Scientist: A lysine on one of the target's helices lies where acidic, polar and aromatic binder side chains meet. The target is RecQ from Pteriomorphia, and the design is a 75-residue minibinder.

The target sequence is: MAAPSIYKQICDKFQISSLTAYQEKAIKAISEGNDVFVGTKTGSGKSMTYESFPVIKPGSTVLVIAPLLTIMSEQSEKLQKLGFKATYIGKNVSENEAIEQGKYDFVFGSPEVLVGDTKWREILKSDVYQKHMALIVVDEAHTVVQWGESYDTEEPFREWFARIGELRSLCPNASMAALTATSGPSQRRKIMKLLCFRAHSEVILDSPDRENIKISSLCIPNKDNLEKCLLG

The starting binder is: MEYKIVPPDDELKKFLRRIAKELAKRVKKAYLDKDGDLIVIRKDGILEDINVMILVDIKTGKEFYFVFIIEEKLN

In silico complex, binder last:
């Protein structure tokens, strides 16, 4: 009779009885093209936020930025066992052509590769990726702050982590999802700013009755206009 | 436009500290934090975390200021 809801289709794919309320909220946000920050506890199923995306938008590619090869290997294998086409950049050079052609549901990569490598930046700008890659995921998003920023005069541990937001300029039509189990208010604000979150972003925390977070941004051409903007 | 993100230099930080002093005359509290963000606490209890980044157009080298504002209720 009626087609099953998108949530029912996701549950069937992942062989679960239901989604939690915050999983549904996160999935709704990305399905509508909004950015989402998921700061719920370990074991709360945060990864469902992005793992569900090929069910929501068949034929799309999800780009997953993760800090370590071991994470990428483990997560891509999990997704393969669920019947998705998943890989990570650096696994096998012979796969690079298929990655470039948009043949995977999930492509994992490090910031050094996806932000820092000119070849991969050009692939992200290709017509294939502009059309089919609709979601950028930053897993373990606290590493954006912990590894990407300098403290005092020291150089950052992994500088490209602070520059993941540049992907916004390469892929202007893609949504951003940030996932982390560990964030206080100051840290999550830093994560969202470094990832260049947009207006109407959804923020999902373990304390669901907490305050609304409102994001806005402006691009300003010179310092005189900047002063006017800030002082109103 | 394809851009590179550049953190604020010392000159921009000095400028933002000056802005914070002017804002402090109008709000409950305003200051530049250790990370270079302009923090504004309004009398109605809303925190504004204002980050200013420099975007550089990769092709032309032209610089722009990107102002990113997050509002959050403190209570």
């Amino acid at each position: 009779m009626a087609a099953p809801s998108i949530y029912k289709q996701i549950c069937d794919k992942f062989q679960i009885s239901s989604l939690t309320a915050y999983q549904e909220k996160a999935i709704k946000a990305i399905s509508e093209g909004n950015d989402v920050f998921v700061g719920t506890k370990t074991g709360s199923g945060k990864s469902m936020t992005y793992e569900s995306f090929p069910v929501i938008k068949p034929g799309s590619t999800v780009l997953v930025i993760a800090p370590l090869l071991t994470i990428m290997s483990e997560q891509s294998e999990k997704l393969q066992k669920l019947g998705f086409k998943a890989t990570y950049i650096g696994k096998n050079v012979s796969e690079n052509e298929a990655i470039e052609q948009g043949k995977y549901d999930f492509v994992f990569g490090s910031p050094e590769v996806l932000v820092g490598d000119t070849k991969w930046r050009e692939i992200l700008k290709s017509d294939v990726y502009q059309k089919h890659m609709a979601l950028i995921v930053v897993d373990e998003a606290h590493t954006v702050v912990q590894w990407g920023e300098s403290y005092d005069t020291e150089e950052p541990f992994r500088e490209w982590f602070a520059r993941i937001g540049e992907l916004r300029s390469l892929c202007p039509n893609a949504s951003m999802a940030a996932l982390t189990a560990t964030s206080g208010p100051s840290q999550r604000r830093k994560i969202m700013k470094l990832l260049c979150f947009r207006a109407h972003s959804e923020v999902i925390l373990d304390s669901p009755d907490r305050e609304n977070i409102k994001i806005s941004s402006l691009c300003i051409p010179n310092k005189d206009n900047l002063e006017k903007c800030l002082l109103g | 436009m394809e851009y590179k993100i550049v953190p604020p230099d010392d000159e921009l930080k000095k400028f933002l500290r000056r802005i914070a002093k002017e804002l402090a005359k109008r709000v409950k509290k305003a200051y530049l934090d250790k990370d270079g963000d302009l923090i504004v606490i309004r009398k109605d209890g809303i925190l504004e975390d204002i980050n200013v980044m420099i975007l550089v157009d990769i092709k032309t080298g032209k610089e722009f200021y990107f102002v990113f504002i997050i509002e959050e209720k403190l209570n």

How do they fit together?

Colleague: All structures and binding outcomes here are computational estimates, with nothing measured. That lysine is target Lys193, in a basic patch with Arg188, Arg189 and Lys190. The binder's last strand pairs with the target strand from Lys214 to Ile220, its helix rests against target Leu226, Leu230 and Leu231, and its first strand runs past target Glu166 and Ser169. Each variant is compared with the baseline, the best design so far.

Scientist: What does the binder substitution p.Ile5Asn do?

Colleague: It is predicted to diminish binding. In the first strand, Ile5 lies against target Gly165 and Glu166, with a backbone hydrogen bond to the latter. Asparagine only grazes target Glu166 and Cys196, suggesting that a polar side chain seats this strand less well.

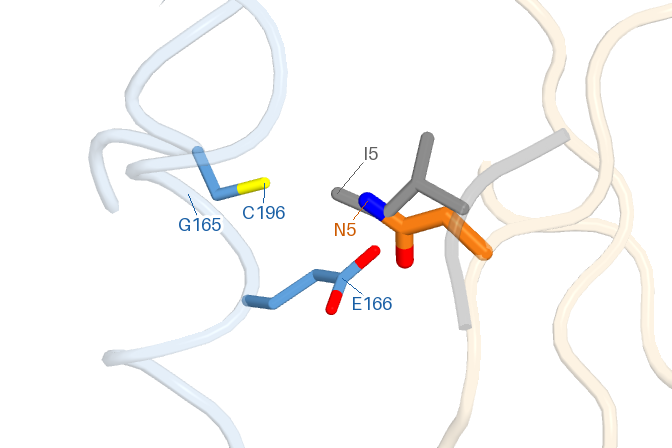
The substitution p.Ile5Asn, with the old side chain gray, the new one orange, and target Gly165, Glu166 and Cys196 blue. In every panel, a dashed line is a polar contact in that particular model; some don't hold up in repeat predictions, and the text doesn't count them.

Scientist: And p.Asn51Ser, in the fourth strand?

Colleague: This is predicted to boost binding, and it becomes the baseline. Both side chains touch target Lys193, so the contacts don't explain the gain.

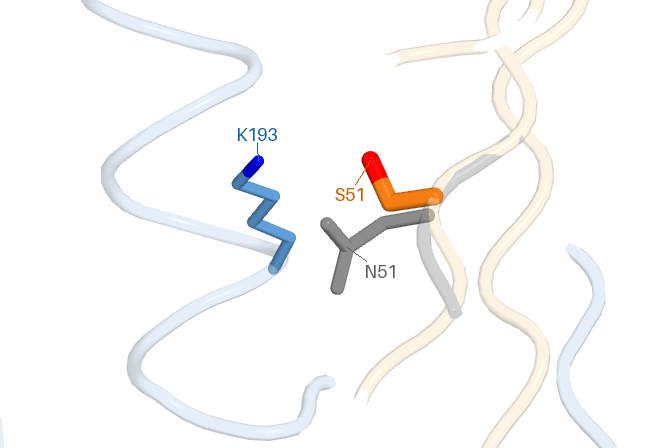
The substitution p.Asn51Ser beside target Lys193.

Scientist: What about p.Glu11Asp + p.Met53Lys?

Colleague: The pair is predicted to boost binding and is carried forward. Binder position 11, in the helix, only brushes target Lys223 either way. In the fourth strand, Met53 hardly reaches target Lys193 and Cys196, whereas lysine donates a hydrogen bond to the Lys193 backbone. That may help, though neither substitution is tested alone.

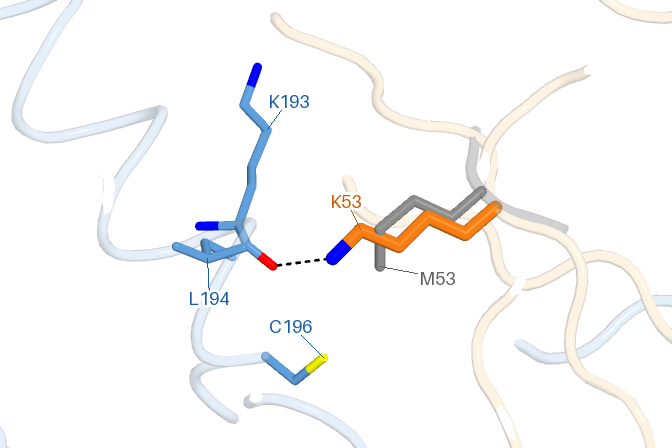
The substitution p.Met53Lys with target Lys193, Leu194 and Cys196.

Scientist: How does p.Val6Leu + p.Leu55Ala + p.Phe66Leu fare?

Colleague: A boost in binding is predicted, so all three join the baseline. The local changes in these strands explain little: Leu6 just reaches target Tyr151, Ala55 gives up a faint touch on target Cys219, and Leu66 loses the phenylalanine's contact with target Ser217. Elsewhere, binder Asp33 and Asp37 gain salt bridges to target Lys190, perhaps outweighing binder Phe68's lost contact with target Met192 and Phe197.

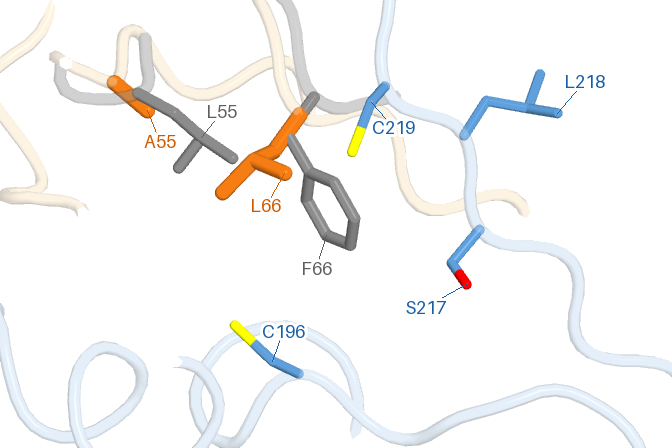
The substitutions p.Phe66Leu + p.Leu55Ala with target Cys196, Ser217, Leu218 and Cys219.

Scientist: What happens with p.Ile5Lys + p.Ile69Phe + p.Ile70Trp?

Colleague: They are predicted to diminish binding greatly. The aromatic rings in the last strand reach more of the target, including Leu218 and Ile215, but Lys5 loses isoleucine's hold on target Gly165 and Glu166. The newly gained bridges to target Lys190 also disappear. Added contact need not mean a better fit, though no single substitution can be blamed.

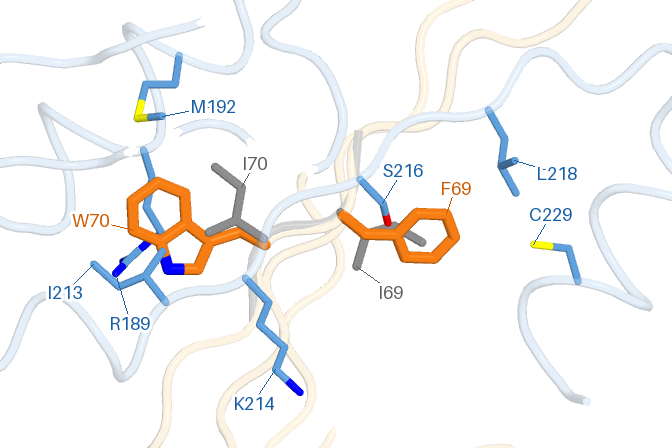
The substitutions p.Ile70Trp + p.Ile69Phe with target Arg189, Met192, Ile213, Ser216, Leu218 and Cys229.

Scientist: And p.Asp49Tyr?

Colleague: On its own, it is predicted to diminish binding sharply. Asp49, in the fourth strand, forms salt bridges with target Arg189 and Lys193. Tyrosine still leans on Arg189 but has no charge to offer, and binder Asp33 and Asp37 lose their bridges to target Lys190. The basic patch appears to need a carboxylate here.

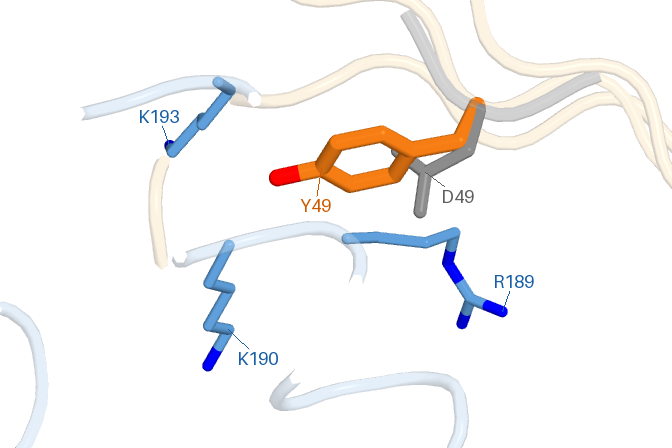
The substitution p.Asp49Tyr with target Arg189, Lys190 and Lys193.

Scientist: What does p.Pro7Glu do?

Colleague: Predicted binding is essentially unchanged, so the baseline stays. This loop position trades proline's contact with target Tyr151 for a salt bridge to target Arg158, possibly an even exchange.

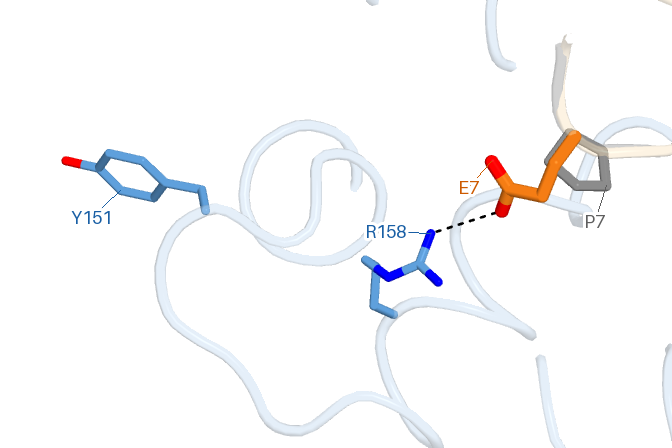
The substitution p.Pro7Glu with target Tyr151 and Arg158.

Scientist: How about p.Glu2Asp + p.Glu22Asn + p.Ile69Val?

Colleague: This variant is predicted to diminish binding. Each position keeps its target partners: Asp2 bridges to Arg121 and Lys125, Asn22 touches Leu231, and Val69 pairs with the Ser216 backbone. However, the backbone hydrogen bond to target Ser169 passes from binder Tyr3 to Met1, and binder Lys4 leaves target Glu166. The shorter acid may pull the first strand out of place, but its effect isn't isolated.

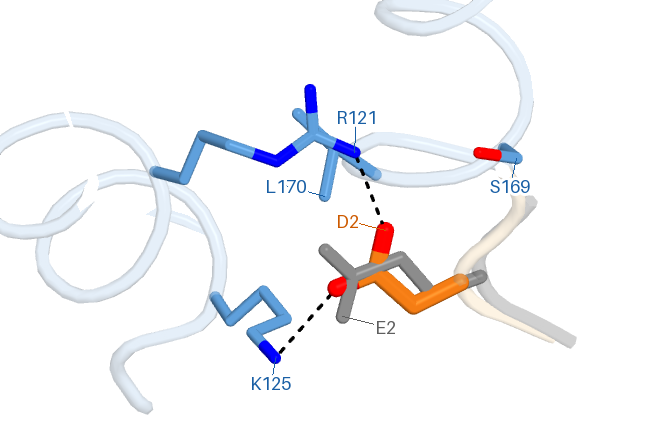
The substitution p.Glu2Asp with target Arg121, Lys125, Ser169 and Leu170.

Scientist: What comes of p.Pro7Gly + p.Asp49Ser + p.Phe68Glu?

Colleague: Binding is predicted to diminish steeply. Gly7 lets go of target Tyr151, and Ser49 offers only a hydrogen bond to target Lys193 in place of the salt bridges. In the last strand, Glu68 hydrogen-bonds to target Ser217 but loses the ring's contact with target Cys196. Lost charge pairing and lost nonpolar contact could both contribute.

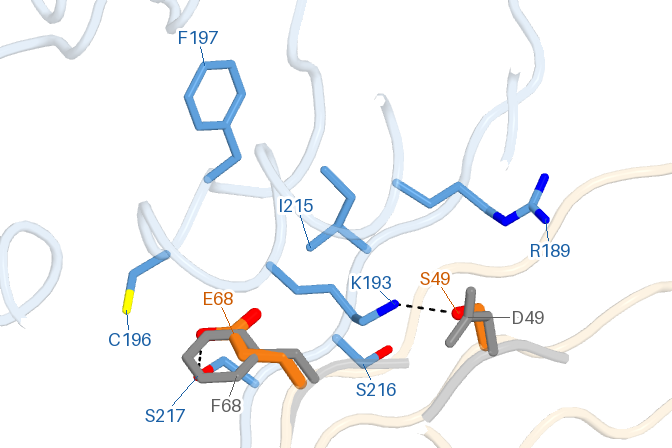
The substitutions p.Phe68Glu + p.Asp49Ser with target Arg189, Lys193, Cys196 and Ser217.

Scientist: And p.Ile5Lys + p.Glu22Ala?

Colleague: Together they are predicted to diminish binding greatly. Lys5 only skims target Glu166, despite their opposite charges, and lacks isoleucine's backbone hydrogen bond. In the helix, Ala22 retains little of glutamate's contact with target Leu231. The result fits a preference for isoleucine at position 5, although the alanine may share the cost.

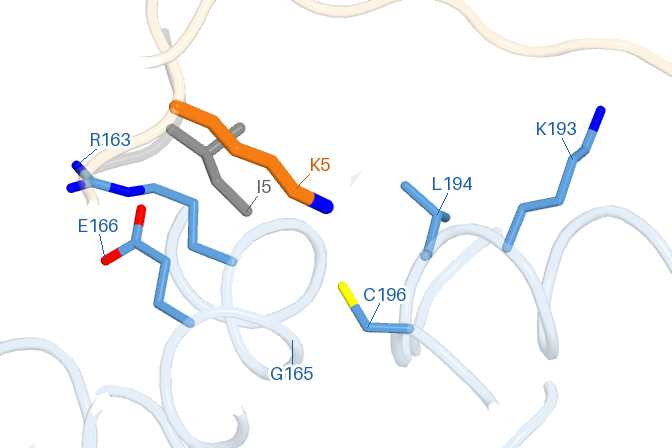
The substitution p.Ile5Lys with target Gly165, Glu166, Lys193, Leu194 and Cys196.

Scientist: What about p.Glu2Gln + p.Phe64Leu + p.Leu66Met?

Colleague: The prediction is for much diminished binding. In the N-terminal loop, neutral Gln2 loses the bridges to target Arg121 and Lys125, and binder Tyr3 and Lys4 slip off target Ser169 and Glu166. In the last strand, position 64 shifts from target Cys219 to Pro221, while Met66 takes up Cys219. Losing the N-terminal charge anchor is a plausible cause.

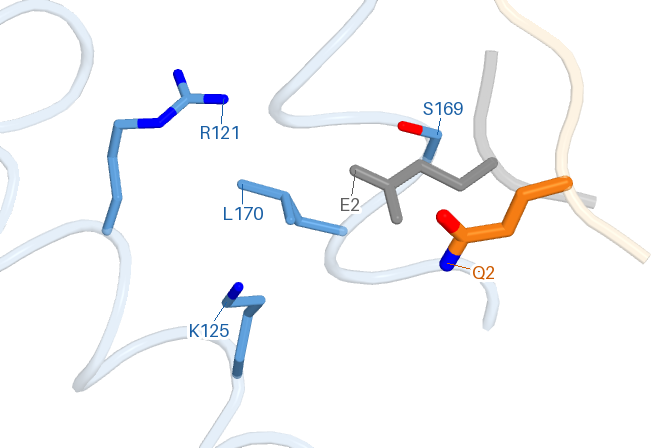
The substitution p.Glu2Gln with target Arg121, Lys125, Ser169 and Leu170.

Scientist: How does p.Met1Val + p.Ser51Asn compare?

Colleague: It is predicted to leave binding about level, and isn't kept. Position 1 still grazes target Ser169, and position 51 still meets target Lys193, with gains and losses elsewhere. Since this restores the original asparagine, serine's earlier advantage may depend on context.

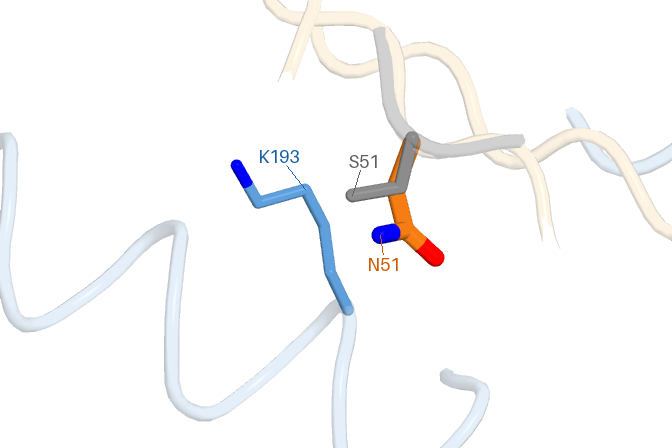
The substitution p.Ser51Asn beside target Lys193.

Scientist: What does p.Glu2Arg do?

Colleague: Reversing that charge is predicted to diminish binding. Arginine hydrogen-bonds to target Gln130, abandoning glutamate's target partners Arg121, Lys125 and Leu170. This single substitution supports the inference that those basic residues favor an acid opposite them.

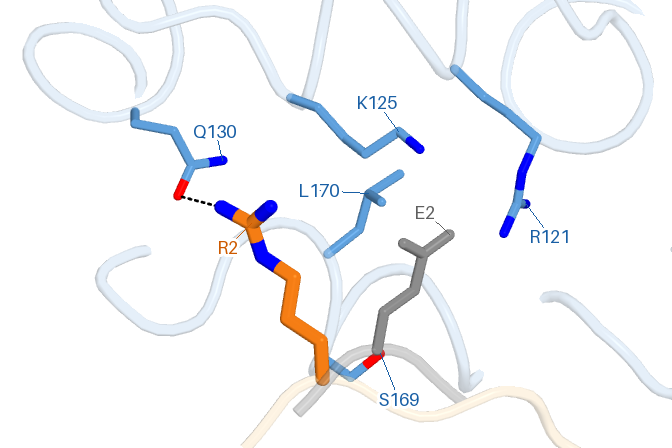
The substitution p.Glu2Arg with target Arg121, Lys125, Gln130 and Leu170.

Scientist: And p.Tyr3Ser + p.Ile70Val?

Colleague: These are predicted to diminish binding severely. Ser3 keeps the backbone hydrogen bond to target Ser169 but no longer nestles against it as tyrosine does. Val70 still touches target Arg189 and Lys193 but falls short of Met192. Both side chains shrink, so looser packing at either site may be responsible.

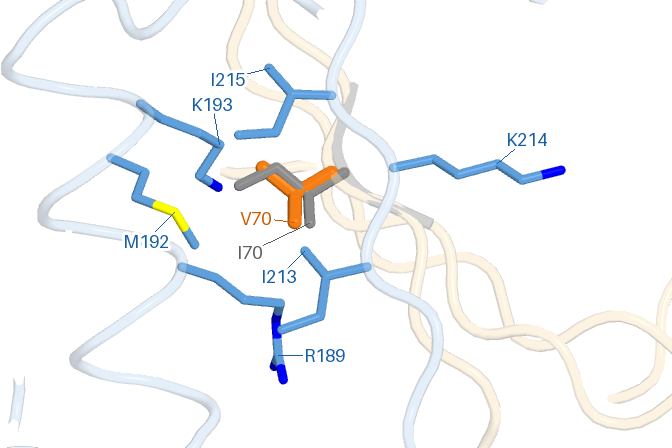
The substitution p.Ile70Val with target Arg189, Met192 and Lys193.

Scientist: What happens with p.Lys4Asp + p.Glu22Phe + p.Glu72Phe?

Colleague: Predicted binding diminishes greatly, and the binder can't be placed reliably, so the new contacts are unknown. In the baseline, Lys4 lies against target Arg163 and Glu166, Glu22 touches target Leu231, and Glu72 bridges to target Arg188 and Arg189. Removing an acid from the basic patch could matter, but that is conjecture.

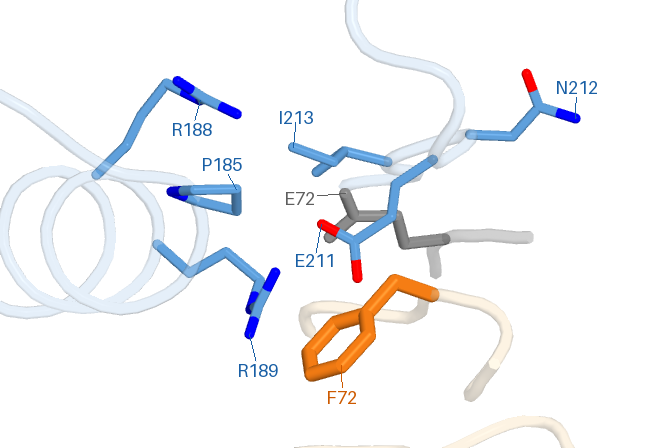
The substitution p.Glu72Phe with target Pro185, Arg188, Arg189 and Ile213.

Scientist: And p.Val52Leu, in the fourth strand?

Colleague: It is predicted to diminish binding. Either residue contacts target Leu226, but neighboring binder Lys53 loses its hydrogen bond to the target Lys193 backbone. Valine's smaller, beta-branched side chain may hold the strand in a better position.

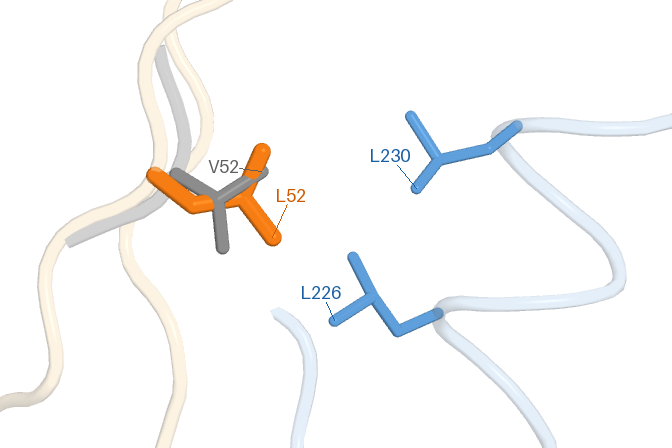
The substitution p.Val52Leu with target Leu226 and Leu230.

Scientist: Which design comes out best overall?

Colleague: The one carrying p.Val6Leu + p.Glu11Asp + p.Asn51Ser + p.Met53Lys + p.Leu55Ala + p.Phe66Leu. It is predicted to bind far better than the start, with a confidently modelled interface.

Its sequence is: MEYKILPPDDDLKKFLRRIAKELAKRVKKAYLDKDGDLIVIRKDGILEDISVKIAVDIKTGKEFYLVFIIEEKLN

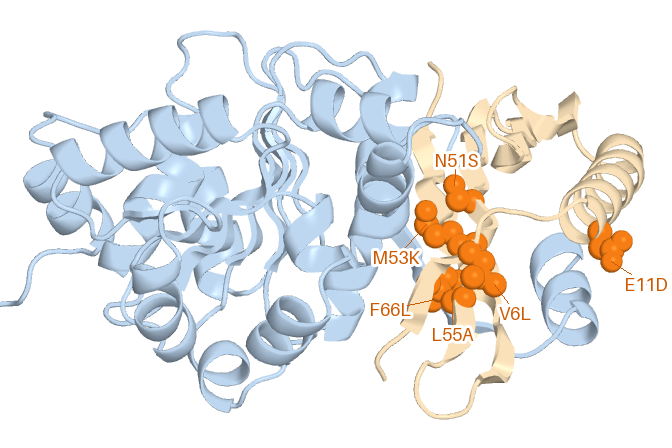
The whole final complex, with the target pale blue, the binder pale orange, and side chains that differ from the start as orange spheres.

Scientist: So what does this target want from a binder?

Colleague: The predictions favor a paired strand supported by well-placed acids and snug nonpolar contacts. Binder Tyr65, Val67, Ile69 and Glu71 supply the backbone pairing, while Phe15, Ile19 and Leu23 cover the target's leucine-rich helix. Acids at binder positions 33, 35, 37, 49 and 72 meet the basic patch, with the clearest evidence for Asp49, and Glu2 suits target Arg121 and Lys125.

They also favor keeping binder Ile5 and Val52 and, less certainly because the evidence comes from combined substitutions, Tyr3, Lys53, Phe68 and Ile70. They argue against removing the negative charge at positions 2 or 49, putting a polar or charged residue at 5, or adding bulk at 52, even as little as valine to leucine.